The starting design was a 72-residue minibinder that sat with its first helix and the edge of its β-sheet against the ADP-ribose pyrophosphatase YjhB, a NUDIX enzyme from Actinomycetes.

Target sequence: MGSDRPAARVVCLDRDGRVLLLHWYDRVSGTTVWEPPGGGLDPGESPIEAARRELAEETGLDAGAVLDGPVTVERDFTWLGVRYVKTEPFFLARFAAARPDVAPRALTEEERGAYLGHLWAEELPGENLEPPELAAVVEELTRRDRR

Starting binder sequence: MKKYLKESTLIGLDNLADYEGVELIVQTSKGKLLKKKFPKVDKKAVLEALDEIEKKGIEIVLVSFEPLKPKQ

Computed backbone of the complex, before any changes:
């Protein structure tokens, strides 16, 4: 969810345009949050390499589905009592199936201690969504992909 | 029930174990989102609810939770 490292995120769309969200519990604030898959870059990784790795680790979905051409999003959020102000690239991944199977494969110990589940969202949550402007990010990614 | 769904369910409930209760969120293959409130964090009751959905021939795609009121 949050770190000082650079991070990359993936907007996953299924056949019918549903957006994949991970669901996390913040034990410090007592709140939950929905966000696309993603995480911090490992040493030597490019953003798209990190996006692909994180997608496979968090969802089991095909890393090869991640397309270049990200949208840069300014982030300002608090996780476990720490505020993060940074920019992150958001990549698009498209899948041919409706609601393809999703299973976490390699959650870290920290992630397992916060994980609540996944959702293929037809409508994005009106609350506890990160980034709050995710709908606009999805629209921009899909607009660029159609060019 | 798929093995990873049972594991995901237990992880989510463990992460909310300090709460008085939880709301179960289930996404099915029919696209419908089902929600059920449990006044206690009760693994057996939640797993039984999931099993009842599957007995009706409805495939469960994803599971998640929301907390209901913190424990004191």
């Amino acid at each position: 969810m949050g770190s000082d490292r650079p991070a990359a995120r993936v907007v996953c769309l299924d056949r019918d345009g549903r957006v994949l969200l991970l669901h996390w519990y913040d034990r410090v604030s007592g709140t939950t949050v929905w966000e696309p898959p993603g995480g911090g870059l490992d040493p030597g990784e490019s953003p798209i390499e990190a996006a692909r790795r994180e997608l496979a680790e968090e969802t089991g979905l095909d890393a090869g589905a991640v397309l270049d051409g990200p949208v840069t999003v300014e982030r300002d959020f608090t996780w476990l009592g720490v505020r993060y102000v940074k920019t992150e690239p958001f990549f698009l991944a498209r899948f041919a199936a409706a609601r393809p199977d999703v299973a976490p494969r390699a959650l870290t110990e920290e992630e397992r201690g916060a994980y609540l589940g996944h959702l293929w969202a037809e409508e994005l949550p009106g609350e506890n969504l990160e980034p709050p402007e995710l709908a606009a990010v999805v629209e921009e990614l899909t607009r660029r992909d159609r060019r | 029930m798929k093995k990873y769904l049972k594991e995901s369910t237990l992880i989510g409930l463990d992460n909310l174990a300090d709460y008085e209760g939880v709301e179960l969120i289930v996404q099915t293959s029919k696209g419908k989102l089902l929600k059920k409130k449990f006044p206690k964090v009760d693994k057996k009751a939640v797993l039984e609810a999931l099993d009842e959905i599957e007995k009706k021939g409805i495939e469960i795609v994803l599971v998640s939770f929301e907390p209901l009121k913190p424990k004191q």

Nothing here was measured; all structures and binding effects were computational predictions.

Along binder helix 1, I11, N15 and L16 covered the target's R112–L116 segment, and Y19 in the following loop reached target Y25. Binder strand 3 ran from L62, beside target H118, to S64 and E66, both hydrogen-bonded to target H23. From strand 1, Q27 reached target R99, L119 and W120. Each variant was made from the best design so far, the template, and compared with it.

Q27V, in strand 1, ranked far worse, and the binder could no longer be placed reliably. The glutamine had lain against target R99, L119 and W120 while hydrogen-bonding to the W120 backbone. Valine is shorter and has no polar group, so it probably could supply neither the reach nor the bond.

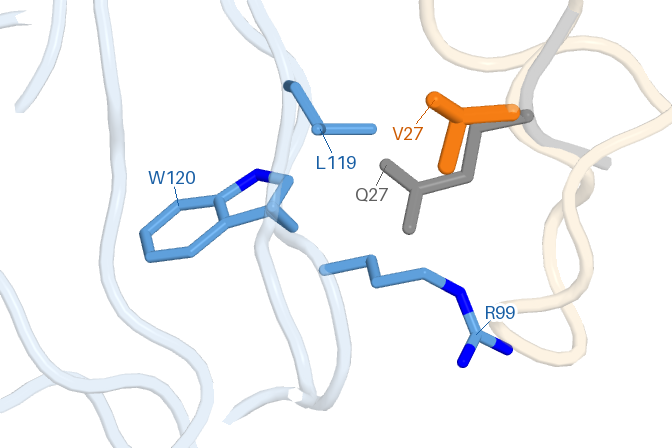
Q27V laid onto the template's pose, with the old side chain in gray, the new one in orange and target R99, L119 and W120 in blue. In every panel, a dashed line is a polar contact in that particular model; the description keeps to bonds found in a majority of the models.

Y19F, in the loop after helix 1, improved predicted binding and became the template. Removing the hydroxyl gave up hydrogen bonds to target Y25 and the backbone of target G30, but the ring stayed against Y25. The aromatic contact was apparently the useful part, and the hydroxyl's bonds may not have repaid the cost of taking it out of water.

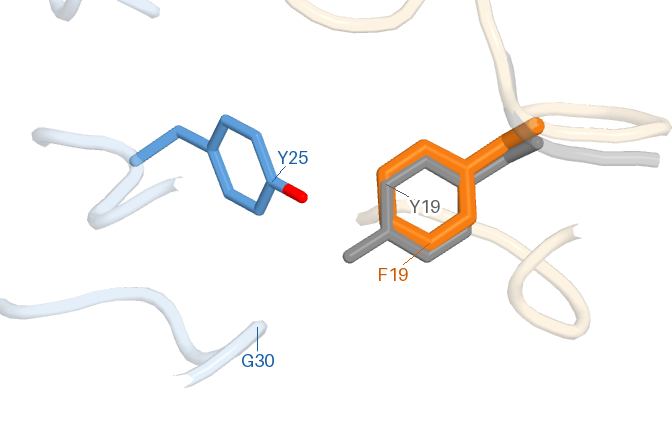
Y19F beside target Y25 and G30.

Q27H was strongly disfavored by the calculation, which found no dependable binding arrangement. Histidine can form hydrogen bonds, but its ring holds the donor at a different distance and angle from a glutamine amide. Polarity alone seemed insufficient to replace the link to the target's W120 backbone.

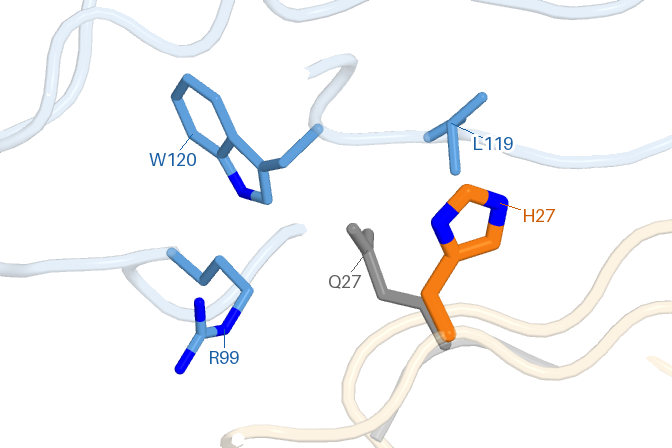
Q27H superimposed on the template's pose, with target R99, L119 and W120.

L62I, in strand 3, sharply reduced predicted binding. Isoleucine kept contact with target H118, L119 and W120 but lost V102, and binder Q27 no longer rested against L119 and W120. Moving the branch point next to the backbone may have changed how the strand seated, disturbing its neighbors in the sheet.

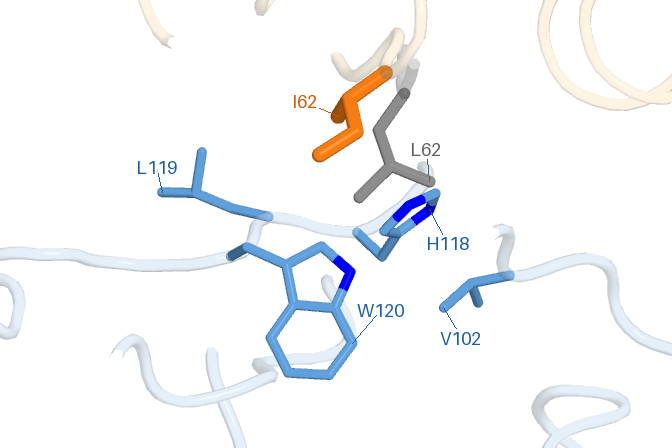
L62I among target V102, H118, L119 and W120.

On helix 1, I11Q ranked worse than the template. Isoleucine had leaned on target R112 and Y115; glutamine stayed against R112 and bonded to its backbone, but left Y115. In this background, the new hydrogen bond seemed a poor trade for nonpolar contact with the tyrosine.

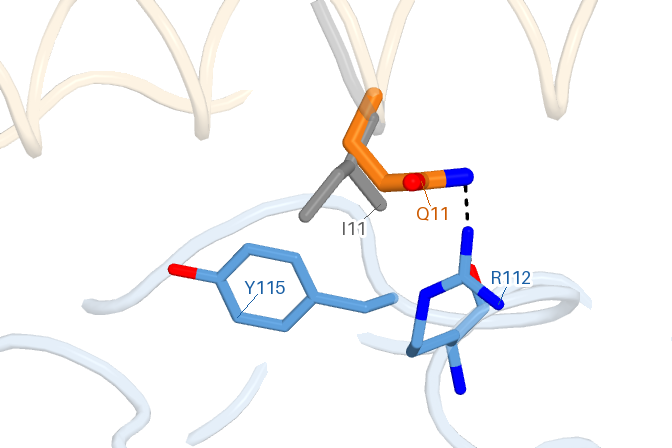
I11Q with target R112 and Y115.

E66F, near the end of strand 3, was computed to be highly unfavorable. Glutamate had hydrogen-bonded to target H23 and T32, whereas phenylalanine simply lay against target H23 and W34. Binder S8 and Q27 also lost contact with target Y115 and L119, respectively. Despite its aromatic residues, this patch appeared to prefer a hydrogen-bond acceptor to another ring.

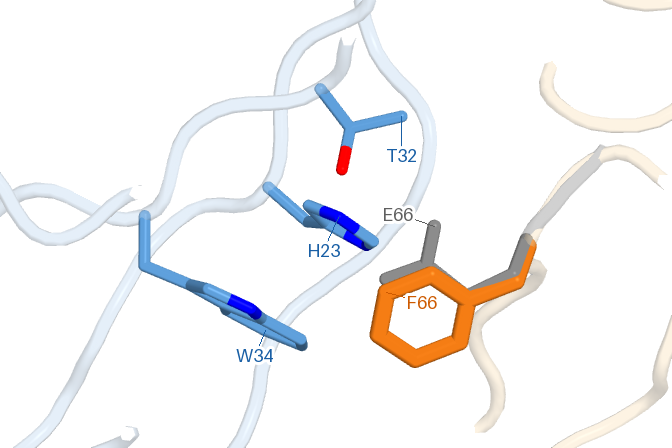
E66F with target H23, T32 and W34.

S29W/V63S, pairing a loop edit with one in strand 3, was expected to hurt binding. Tryptophan retained the main-chain bond to target R99 without adding a contact of its own, while position 63, previously marginal, gained a backbone-to-backbone bond with target H118. An unused indole or the loss of a good strand-forming valine could have outweighed that gain, but the edits were not tested separately.

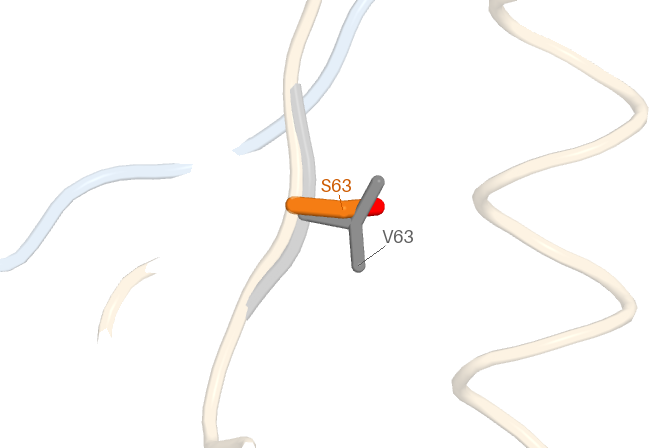
The V63S edit, with no target residue near enough to be drawn.

V61A/L62V shortened adjacent side chains in strand 3 and ranked much worse. Position 61 stayed at the fringe of the interface, while V62 kept target H118 and lost V102, L119 and W120. Like isoleucine, valine branches beside the backbone, which suggested a shared problem at 62, although the alanine could also have contributed.

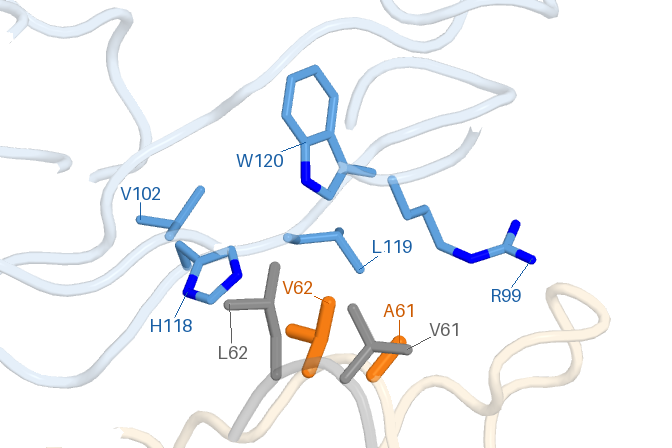
V61A/L62V with target R99, V102, H118, L119 and W120.

Predicted binding fell steeply with G31L, in strand 2. Glycine had only grazed target R99, and leucine found no lasting partner, while binder Y4 and V61 gained contacts with target D101 and R99, respectively. These changes did not explain the result. Possibly the binder's own fold needed glycine's small size or backbone freedom here.

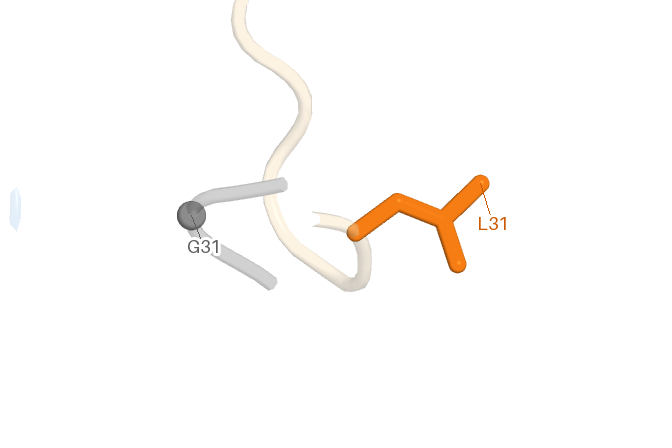
G31L with the old binder laid onto the new pose and no target residue close enough to draw.

I11M was favored by the calculation and joined F19 in the template. Methionine touched the same target residues as isoleucine, R112 and Y115, so no new partner accounted for the gain. Its longer, flexible, nonpolar chain may have fitted more closely along the arginine's aliphatic stem and the tyrosine ring.

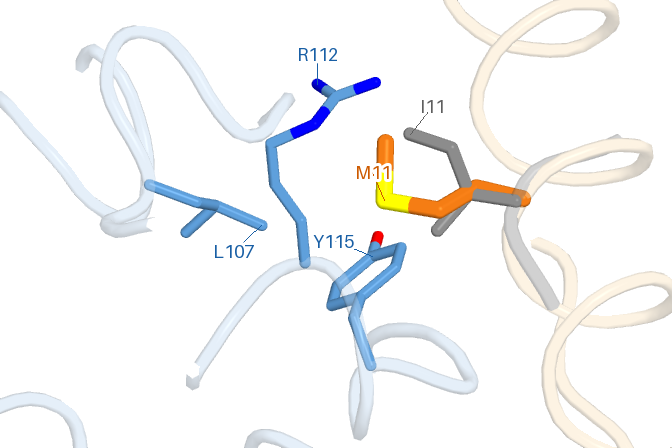
I11M with target L107, R112 and Y115.

S64A, in strand 3, left predicted binding essentially unchanged and was not kept. Serine's hydrogen bonds to target H23 and the L116 backbone disappeared, while alanine stayed against target G117 and reached target W34. Binder V63 and F65 gained main-chain bonds to target H118 and L116, respectively, so better strand pairing may have offset the missing hydroxyl.

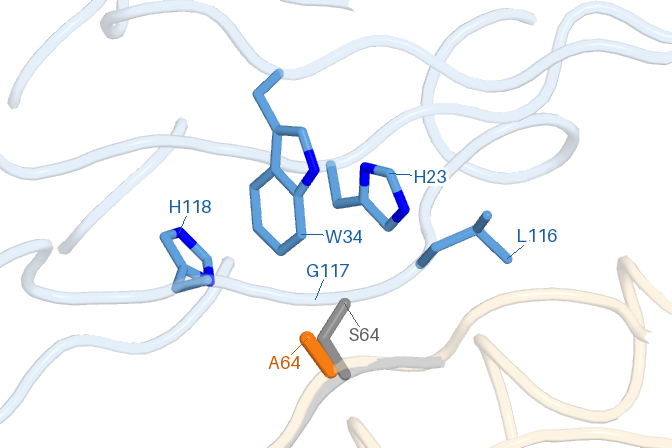
S64A with target H23, W34, L116, G117 and H118.

M11Y/L16W put large aromatics on helix 1 and was computed to be very unfavorable, yielding no trustworthy model of the complex. Methionine had fitted against target R112 and Y115, and leucine against target Y25 and L116. The added bulk plausibly kept the helix from seating, though either edit or both could have been responsible.

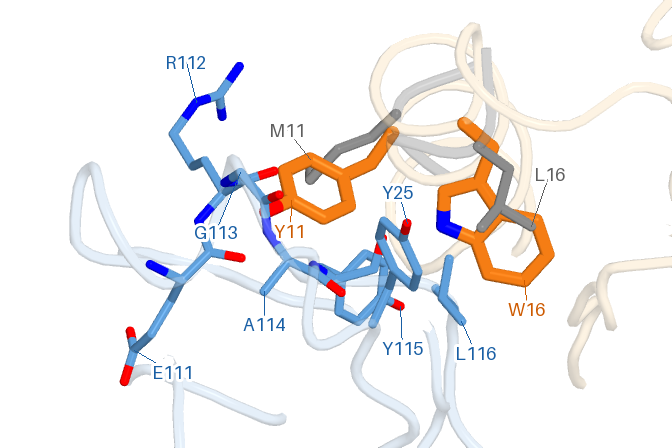
M11Y/L16W laid onto the template's pose, with target Y25 and E111 through L116.

N15M, on the same helix, ranked far worse and left the binder's placement uncertain. Asparagine had hydrogen-bonded to the backbone of target R112 and Y115 while nestling against G113 and A114. A short amide suits such exposed main chain, and methionine probably covered those polar groups without satisfying them.

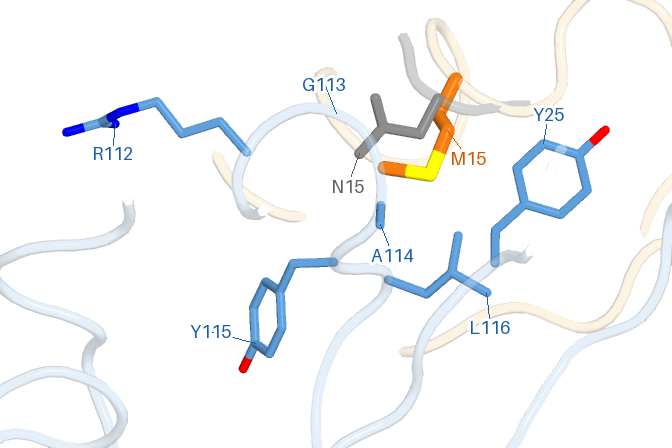
N15M with target Y25 and R112 through L116.

The calculation strongly disfavored L62H. Histidine made new hydrogen bonds to target H118 and W120 and remained against both, but lost leucine's contact with L119; binder S8 also parted from target Y115. A rigid, polar ring may have been hard to accommodate where the strand approached the target, even with bonding partners available.

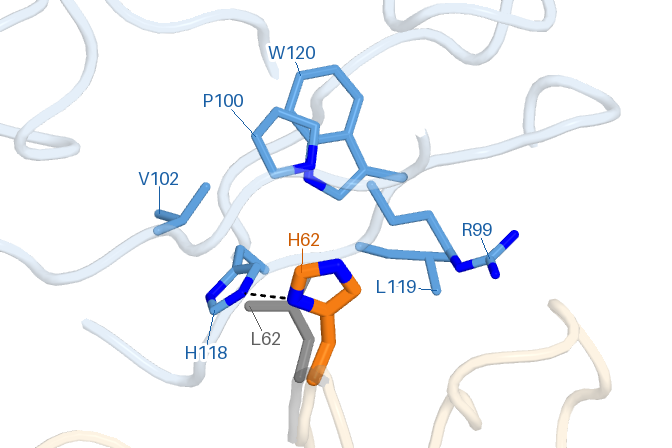
L62H with target R99, P100, V102, H118, L119 and W120.

F65T, in strand 3, greatly reduced predicted binding. Threonine preserved the main-chain bond to target H23 and added bonds to the backbone of target L116, but neighboring binder E66 lost its hydrogen bonds to target H23 and T32. That loss echoed E66F and suggested that F65 mattered indirectly, perhaps by holding the strand so that the glutamate met its partners.

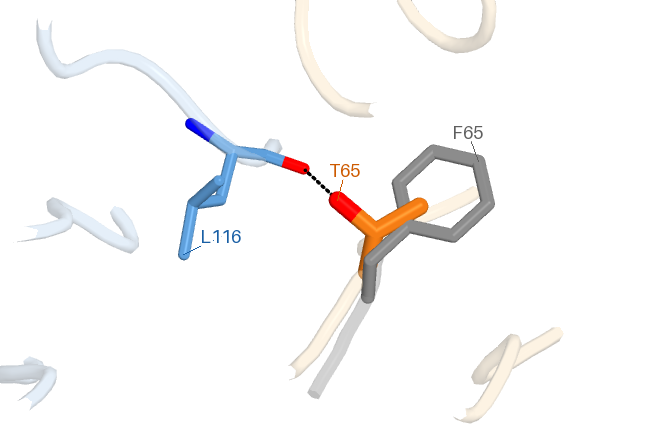
F65T beside target L116.

Q27R was expected to hurt binding severely, and no convincing bound position emerged. Arginine offered length and hydrogen-bond donors, but also brought a bulky positive group toward target R99. Together with the valine and histidine results, this pointed to a specific fit between glutamine's neutral amide and the target's W120 backbone.

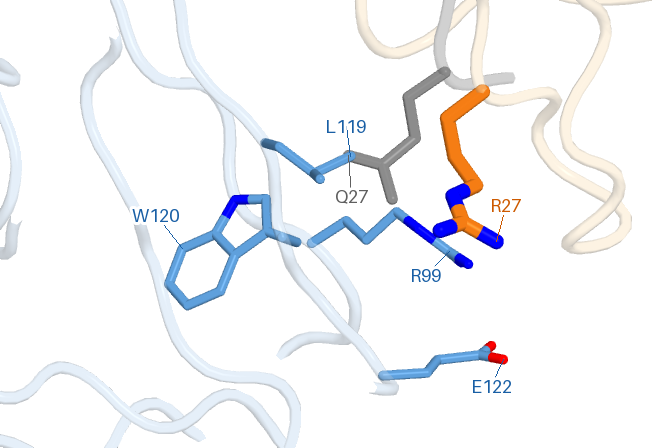
Q27R with target R99, L119, W120 and E122.

V61M ranked about level with the template, so valine stayed. It had rested against target R99, whereas methionine only brushed R99 and D101, and binder S8 lost its contact with target Y115. Neither of the weakened contacts seemed to contribute much.

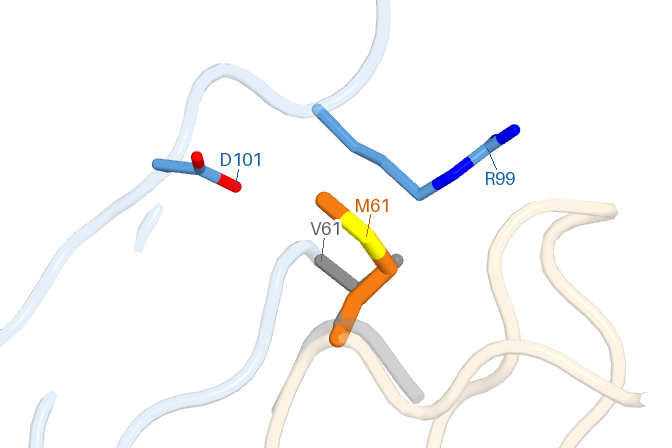
V61M near target R99 and D101.

G12M, on helix 1, was computed to be unfavorable. Methionine made real contact with target Y115 and L116, which glycine had scarcely reached, and new main-chain bonds appeared elsewhere. However, binder S8 came away from target Y115 and binder S64 from target G117. The side chain may have acted as a wedge, filling one space while shifting the surrounding fit.

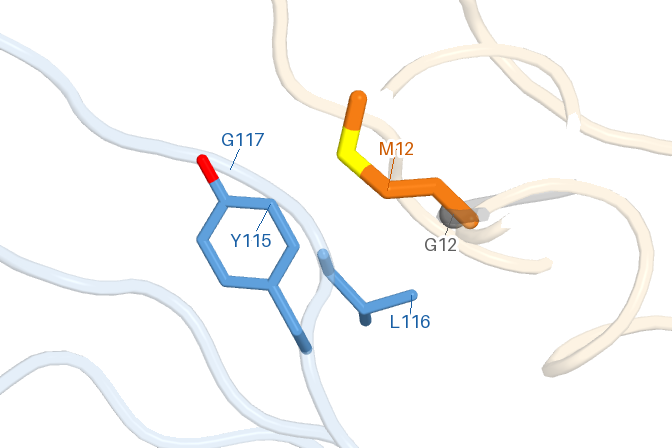
G12M with target Y115, L116 and G117.

M11Q/L62G, editing helix 1 and strand 3 together, ranked better and became the template. Glutamine again exchanged contact with target Y115 for a bond to the R112 backbone. Glycine gave up leucine's hold on target H118, L119 and W120, only skimming H118 and L119. Meanwhile, the backbone of binder V61 bonded to target H118, and binder K2 and Y4 settled against target D101 and V102, respectively. Removing the side chain may have let the strand lie closer. Still, glutamine had been disfavored alongside L62 and glycine was never tested alone, so the gain could be assigned only to the pair.

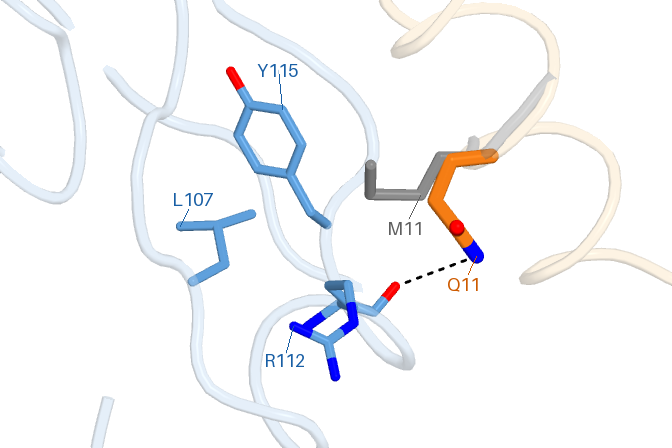
The M11Q edit with target L107, R112 and Y115.

That variant was the best design overall. It carried I11Q/Y19F/L62G relative to the start, ranked far better than the starting design, and had a confidently predicted interface.

Final binder sequence: MKKYLKESTLQGLDNLADFEGVELIVQTSKGKLLKKKFPKVDKKAVLEALDEIEKKGIEIVGVSFEPLKPKQ

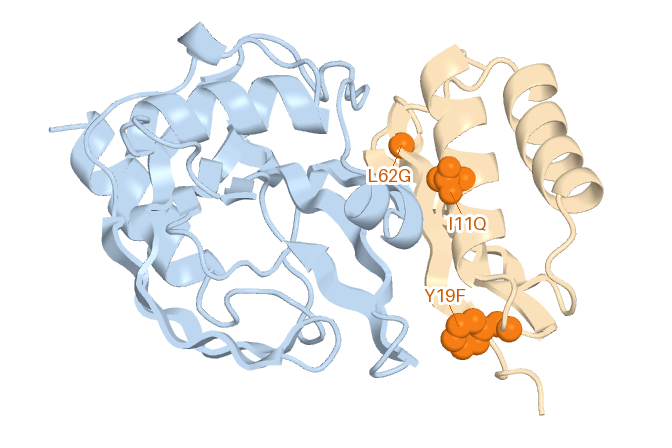
The whole final complex, with the target in pale blue, the binder in pale orange and the side chains that differ from the start as orange spheres.

Taken together, the predictions favored a binder that met this target's exposed polar groups precisely. That meant glutamine at binder position 27 for the target's W120 backbone, asparagine at 15 for the backbone of target R112 and Y115, and glutamate at 66 for target H23 and T32, with binder F65 retained beside it. Against target Y25, they preferred a plain phenyl ring at 19. At 11, flexible, nonpolar methionine did best while L62 was present, but glutamine at 11 combined with glycine at 62 ranked better still, with strand 3 bonding through its main chain to target H118. Binder positions 61 and 64 tolerated methionine and alanine, respectively.

The calculations argued against β-branched residues or histidine at 62, large side chains in place of binder G12 or G31, and bulky aromatics at 11 and 16 together. Extra hydrogen bonds or contacts were often not enough to improve predicted binding, and replacing the polar anchors at 15, 27 or 66 reduced it heavily in every case tried.